Changes to a minibinder against a DUF4365 domain-containing protein

The target is a DUF4365 domain-containing protein from Euryarchaeota.

Target sequence: MSLTREHRQEDLSSAYISSVAAKAGYNCGRPSGHDYGIDLEIGDVEQIGKRRVDVGRRLHIQAKASHNFINSNDDNCIHYDLKIGTYNTLILEDRANPAILILYCMPSDEDDWLSVYEECTTLRHCGYWMSLRGMPASTNRVTQGIKIPKEQMFTDSSLKSIMDRIKGGELP

Starting binder: RTLKEINDEVKAQFAKKYKIKDAIPVSFFGYDKGELLILEKNGKTYAASVFIKKKGDKFKVLIPFYELKKN

Here is the predicted structure of the unmutated complex.
Amino acid sequence: MSLTREHRQEDLSSAYISSVAAKAGYNCGRPSGHDYGIDLEIGDVEQIGKRRVDVGRRLHIQAKASHNFINSNDDNCIHYDLKIGTYNTLILEDRANPAILILYCMPSDEDDWLSVYEECTTLRHCGYWMSLRGMPASTNRVTQGIKIPKEQMFTDSSLKSIMDRIKGGELP
Amino acid sequence: RTLKEINDEVKAQFAKKYKIKDAIPVSFFGYDKGELLILEKNGKTYAASVFIKKKGDKFKVLIPFYELKKN
């Protein structure tokens, strides 16, 4: 018995996000207790004297994996139809921890998802992040279209910038 | 009440059970004041981060609390 295609795509998105967090030097894992629509959390540590201390800052992540997106050159955005429940959760401003969407863009052919060679391992393709905080509520029934700027690729460098902004009291 | 008064109340509650070894200012998006407490009890060390946001006459408080593991 194997996992469904959808579950395998979700697990690959989690692996991508975890790999980026590991490279950037952050803890990444599933939230303890009830997550209420949050798939992963990323936490930082600070050097306090001789100790590395988890200060308790968390970046909450709603992870989506999809091969059904539009890579648009006209506006340099990834266009994606986000389920309305997820959209309405991510726009909330009164959160204990900031939250972002990460859309992991994948090819439809599963033979292209993961390639393992002696020299390298390749996951296709990459993720893009977006903060939806404070966006207008949607009355749509099924999905809300969003446009994610392509410059918001989720990388170790962009994650470091996001976490530095959160630490400094700024919106990511 | 002020952010300092709320923070001092939280620290007083911790001081009933723990020795406060250090208190270090920290910051976090969404909060007006943050302080990391290094606490000791029975040979174990703990971290408690006190994050406070004032909204009008009310306060929102987040206190991550856990034991620090060696290394």

Every structure and binding outcome here is a computed prediction, and nothing has been measured.

Step 1. Phe28Tyr changes a binder loop residue that rests against the target's Arg57, Asn97, Pro98 and Ile166. Predicted affinity decreases sharply, and the starting design is kept. The model cannot place the variant reliably, so there are no new contacts to explain why an added hydroxyl costs so much in this sequence.

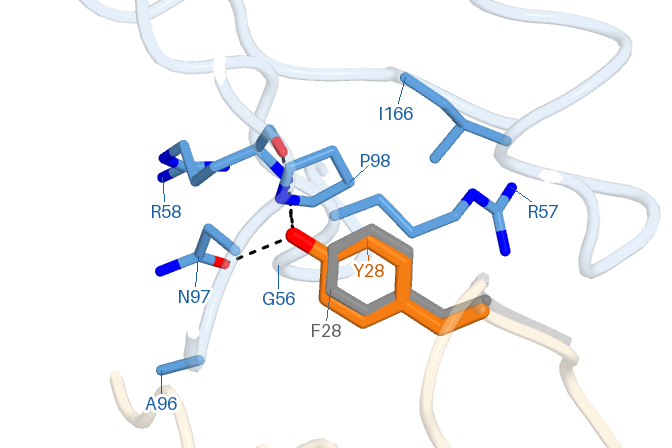
Phe28Tyr near target Arg57, Asn97, Pro98 and Ile166, with the old side chain gray, the new one orange and target residues blue. Only one of the repeated predictions is pictured each time, with dashes for its possible hydrogen bonds; the text goes by what most predictions agree on, which may be fewer bonds.

Step 2. Tyr31Phe alters a loop residue that hydrogen bonds to the backbone of target Ala96. The variant is less likely to bind, by the model, and is set aside. Its placement is uncertain, but phenylalanine lacks the hydroxyl that made this bond, which probably helps anchor the loop.

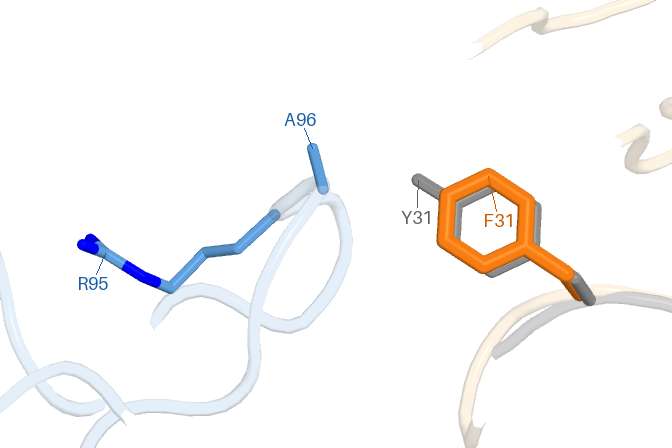
Tyr31Phe beside target Arg95 and Ala96.

Step 3. Phe29Thr+Lys60Arg changes the loop and the fourth strand. Phe29 lies against target Pro98, Arg133, Ile166 and Gly169 through Leu171, with a backbone-to-backbone hydrogen bond to Ile166. Lys60 forms a salt bridge with target Asp94 and bonds to the backbone of Arg95. Predicted affinity increases, making this the best design so far. Thr29 gives up Pro98 and Arg133 but adds hydrogen bonds to the target backbone at Arg165, Ile166, Gly168 and Gly169. Arg60 keeps the lysine's interactions, adds a bond to the Asp94 backbone and leans on Asp94 and Ala96. Binder Phe28 loses touch with Asn97. Both new side chains seem suited to exposed target backbone, though their contributions cannot be separated.

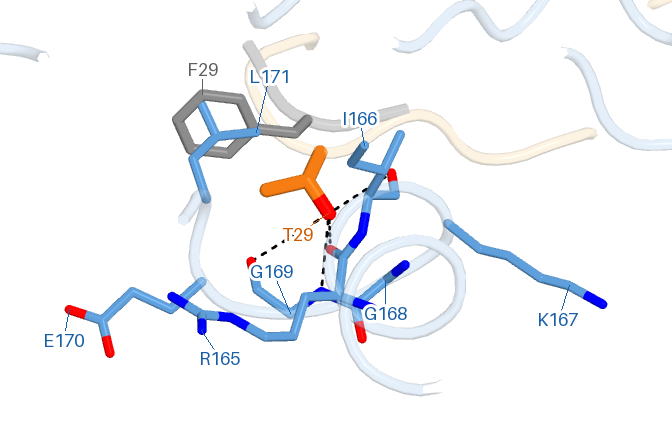
Phe29Thr against the target stretch from Arg165 to Leu171.

Step 4. Ala47Val+Ser49Asp falls in the third strand, where Ala47 grazes target Val53 and Ser49 hydrogen bonds to the backbone of Val55. The pair brings a large decrease in predicted affinity and is dropped. No dependable complex emerges. Valine may crowd the site, or aspartate may bury a charge where serine could donate a hydrogen bond.

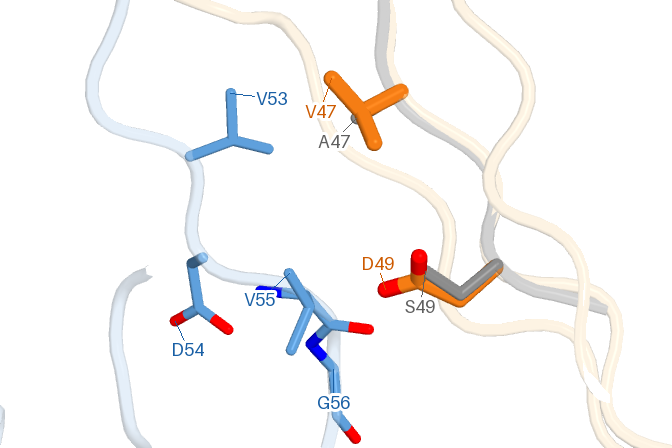
Ala47Val+Ser49Asp, overlaid on the earlier design's pose, near target Val53 through Gly56.

Step 5. Ser27Asp+Phe51Leu pairs a loop change with one in the third strand. Ser27 hydrogen bonds through its backbone to target Arg57 and through its side chain to the Lys167 backbone, while Phe51 brushes target Val55 through Arg57. By the model, binding becomes far less likely, and neither change is kept. The binder's position is unresolved. Aspartate cannot replace serine as a hydrogen bond donor, a plausible cause, but the smaller leucine may also matter.

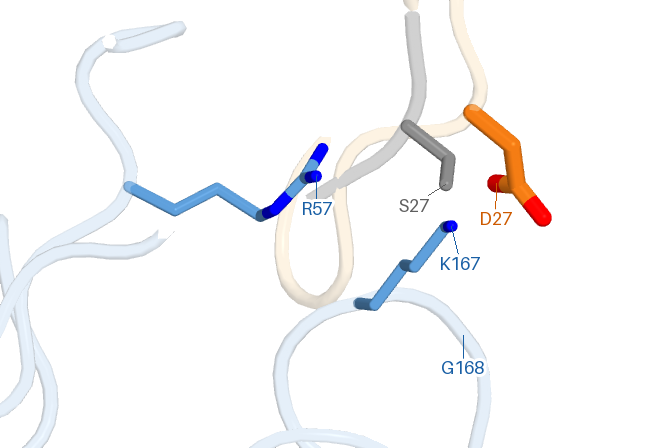
Ser27Asp, overlaid on the earlier design's pose, near target Arg57, Lys167 and Gly168.

Step 6. Phe28Tyr is now made alongside Thr29 and Arg60, where Phe28 contacts target Arg57, Pro98 and Ile166. Predicted affinity increases, and the change is carried forward. Tyr28 keeps those contacts and adds hydrogen bonds to target Asn97 and the Arg58 backbone. The contrast with step 1 suggests that the changes of step 3, perhaps the smaller neighbor at 29, let the ring settle where its hydroxyl finds partners.

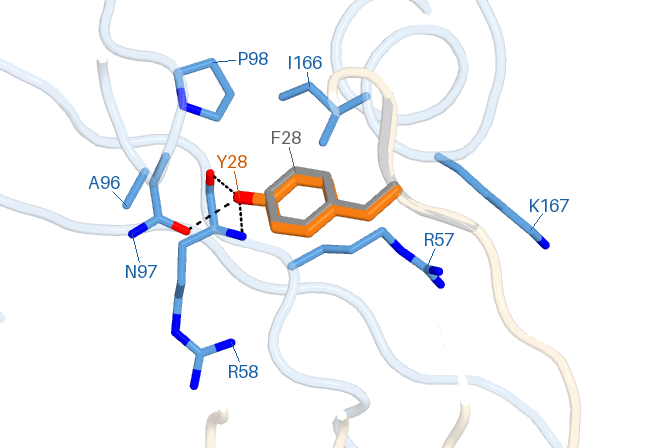
Phe28Tyr among target Arg57, Arg58, Asn97, Pro98 and Ile166.

Step 7. Asn71Asp changes the binder's last residue, which has no lasting contact with the target. Predicted affinity holds about level, so the best design so far stands. Asp71 also stays clear of the target, which probably explains the indifference. Binder Arg60 loses its bond to the Asp94 backbone at no evident cost.

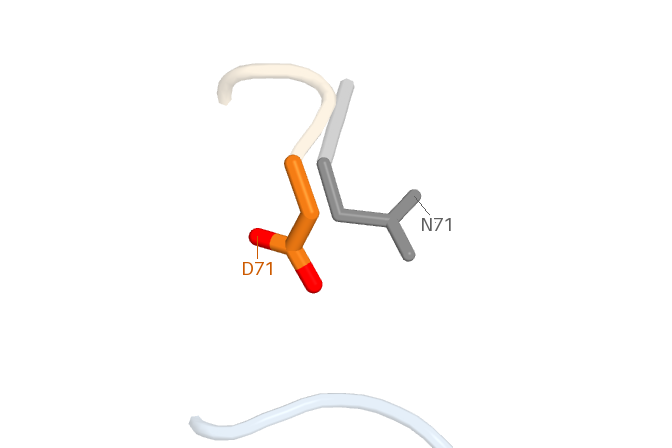
Asn71Asp, with no target residue close enough to draw.

Step 8. Glu5Asp shortens a side chain in the binder's helix that makes no steady target contact. The variant is about as likely to bind, by the model, and is not adopted. Asp5 keeps the charge and likewise engages nothing on the target, so the interface presumably feels little difference.

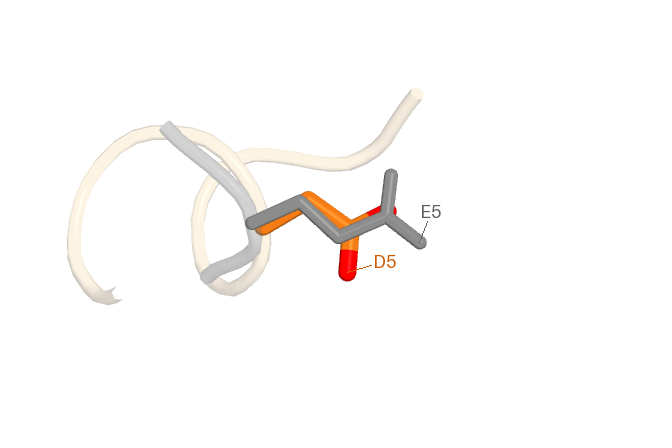
Glu5Asp, with no target residue within drawing range.

Step 9. Tyr66His changes a fourth-strand residue that lies against target Asp54 and hydrogen bonds to its backbone. An increase in predicted affinity makes this the best design so far. His66 still rests on Asp54 but lacks the hydrogen bond. A smaller ring able to carry some positive charge may suit this acidic neighbor, although the contacts alone do not explain the gain.

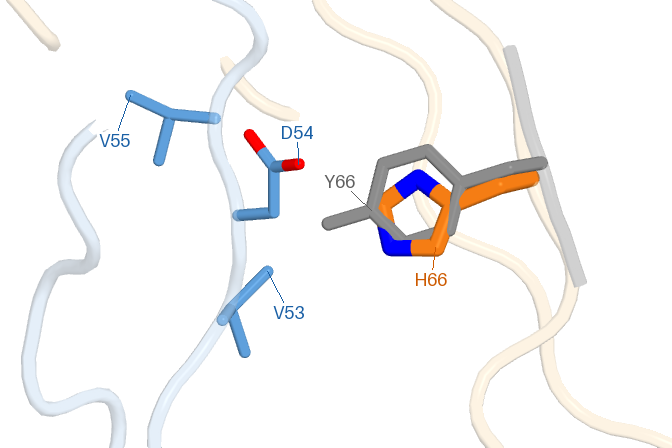
Tyr66His beside target Val53, Asp54 and Val55.

Step 10. Lys4Glu reverses a charge in the helix, at a residue with no persistent target contact. Predicted affinity is essentially unchanged, and Lys4 stays. Glu4 makes no steady contact either, and is probably too distant for its charge to matter.

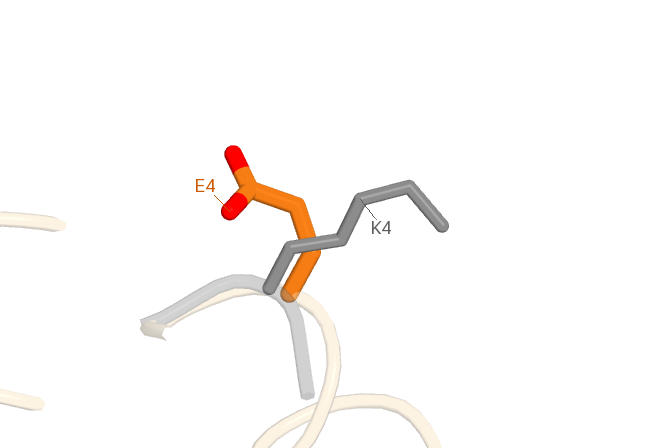
Lys4Glu, with no target residue near enough to show.

Step 11. Thr29Asp replaces the loop residue that hydrogen bonds to the target backbone at Arg165, Ile166, Gly168 and Gly169 and nestles against Ile166 and Gly169 through Leu171. The model finds the variant much less likely to bind, so Thr29 remains. It yields no trustworthy arrangement. Both phenylalanine and threonine are neutral and offer nonpolar surface, whereas aspartate probably pushes a negative charge against backbone carbonyls.

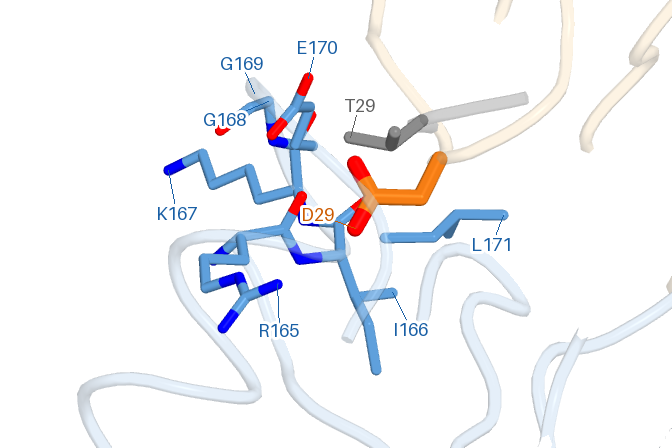
Thr29Asp, overlaid on the earlier design's pose, along target Arg165 through Leu171.

Step 12. Tyr28Met replaces the ring that sits against target Arg57, Pro98 and Ile166 and bonds to Asn97 and the Arg58 backbone. Predicted affinity decreases steeply, and the change is discarded. Met28 touches Arg57, Asn97 and Ile166 but loses Pro98 and the hydrogen bonds, while binder Arg60 stops leaning on Asp94. A flexible chain without a hydroxyl apparently cannot stand in for the flat, polar-tipped ring.

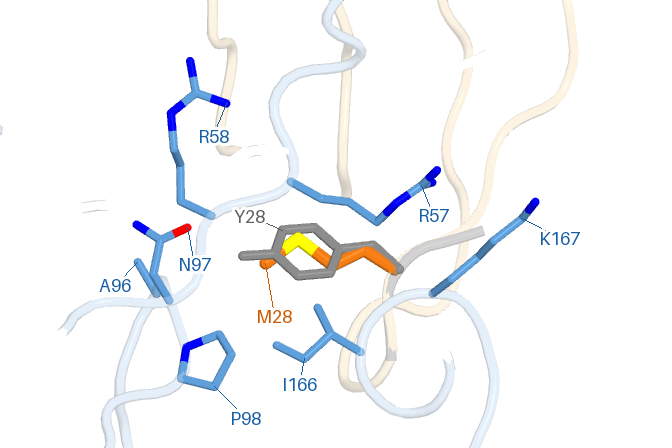
Tyr28Met among target Arg57, Arg58, Asn97, Pro98 and Ile166.

Step 13. Pro64Gly removes a fourth-strand side chain that presses on target Gly56. The variant is more likely to bind, by the model, and becomes the best design so far. Gly64 has no steady target contact, but binder Val26 and Leu36 now settle against target Val55, and Phe51 against Gly56. Binder Ser49 loses its bond to Val55, and Thr29 its contact with Glu170. Removing the rigid proline may let the surrounding hydrophobic residues close around this target loop.

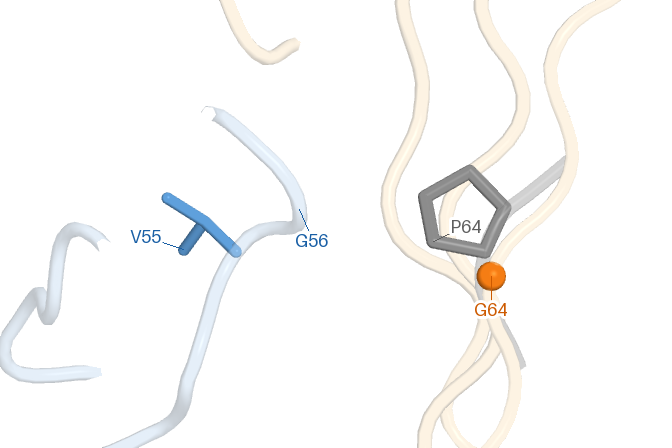
Pro64Gly next to target Val55 and Gly56.

Step 14. Tyr28Thr+Asn71Tyr changes the loop and the chain's end. Tyr28 contacts target Arg57, Arg58, Asn97, Pro98 and Ile166, while Asn71 now just skims target Arg51. There is a large decrease in predicted affinity, and both changes are left behind. Thr28 reaches only Arg57, and Tyr71 still only skims Arg51. Binder Thr29 gains contact with Pro98 and Glu170 but loses its side-chain bonds to Arg165, Ile166 and Gly168. Losing the ring is the likelier cause, as step 12 also suggests, though the changes are not separated here.

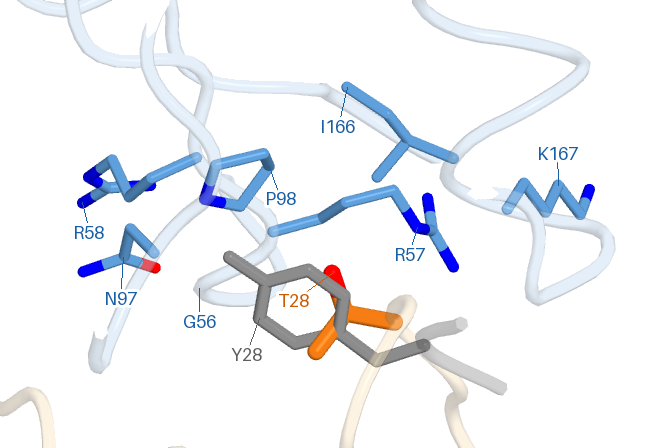
Tyr28Thr near target Arg57, Arg58, Asn97, Pro98 and Ile166.

Step 15. Arg60His+Leu62Phe lies in the fourth strand. Arg60 forms a salt bridge with target Asp94, bonds to the Arg95 backbone and leans on Asp94 and Ala96, while Leu62 lightly touches Ala96 and Asn97. Binding is far less likely, by the model, and the best design so far is retained. The binder shifts, leaving His60 only grazing Asp94 and Phe62 grazing Ala96. Histidine probably lacks the reach and steady charge of lysine or arginine, and the bulkier phenylalanine may add to the displacement.

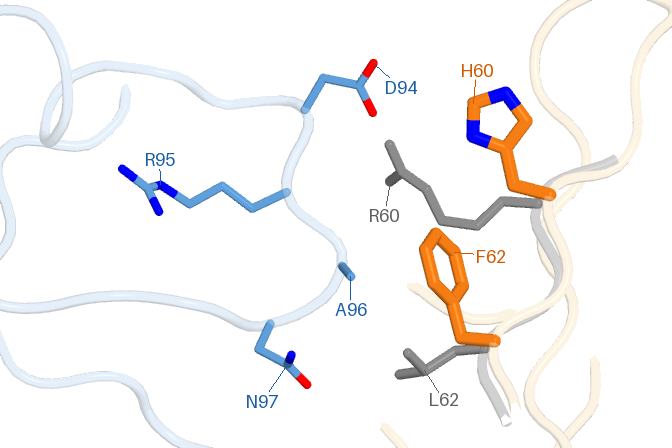
Arg60His+Leu62Phe facing target Asp94 through Asn97.

Step 16. Ser27Glu changes the loop residue that hydrogen bonds to target Arg57 and the Lys167 backbone. Predicted affinity decreases, so Ser27 is kept. Glu27 preserves the bond from its own backbone to Arg57 but loses the one to Lys167. Consistent with step 5, this position seems to need a small donor, even with basic target residues nearby.

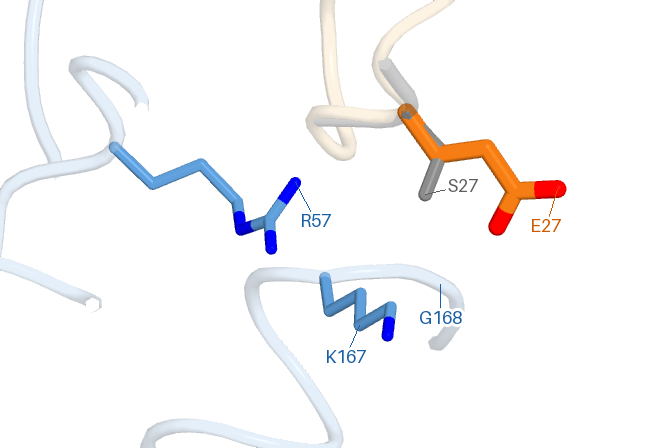
Ser27Glu near target Arg57, Lys167 and Gly168.

The best design overall comes from step 13 and carries Phe28Tyr+Phe29Thr+Lys60Arg+Pro64Gly+Tyr66His. Its predicted affinity is far higher than that of the start, and the model is confident of its interface.

Final binder: RTLKEINDEVKAQFAKKYKIKDAIPVSYTGYDKGELLILEKNGKTYAASVFIKKKGDKFRVLIGFHELKKN

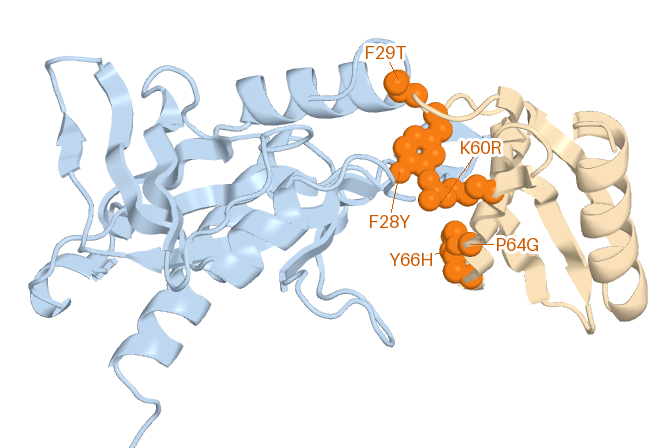
The final complex, with the target pale blue, the binder pale orange and the side chains that differ from the start as orange spheres.

The predictions favor a binder loop that offers hydrogen bonds to exposed target backbone. That means serine at 27 for Lys167, a neutral threonine at 29 for the stretch from Arg165 to Gly169, and tyrosine at 31 for Ala96. Position 28 is best filled by tyrosine, set against target Arg57, Pro98 and Ile166, although its advantage appears only with Thr29 and Arg60 present.

Beyond the loop, the model favors a long, positive side chain at 60 for target Asp94, which Lys55 also pairs with in the final design. It prefers histidine at 66 beside target Asp54, and glycine over proline at 64. Hydrophobic binder residues Ile24, Val26, Leu36, Phe51 and Leu68 cover target Ile48, Val53, Val55 and Gly56, though none is tested alone.

The predictions argue against acidic residues at 27 or 29, losing the ring at 28 and losing the hydroxyl at 31. Ala47Val+Ser49Asp and Arg60His+Leu62Phe are also disfavored, but only as pairs. The single changes at 4, 5 and 71, away from the main interface, make little predicted difference.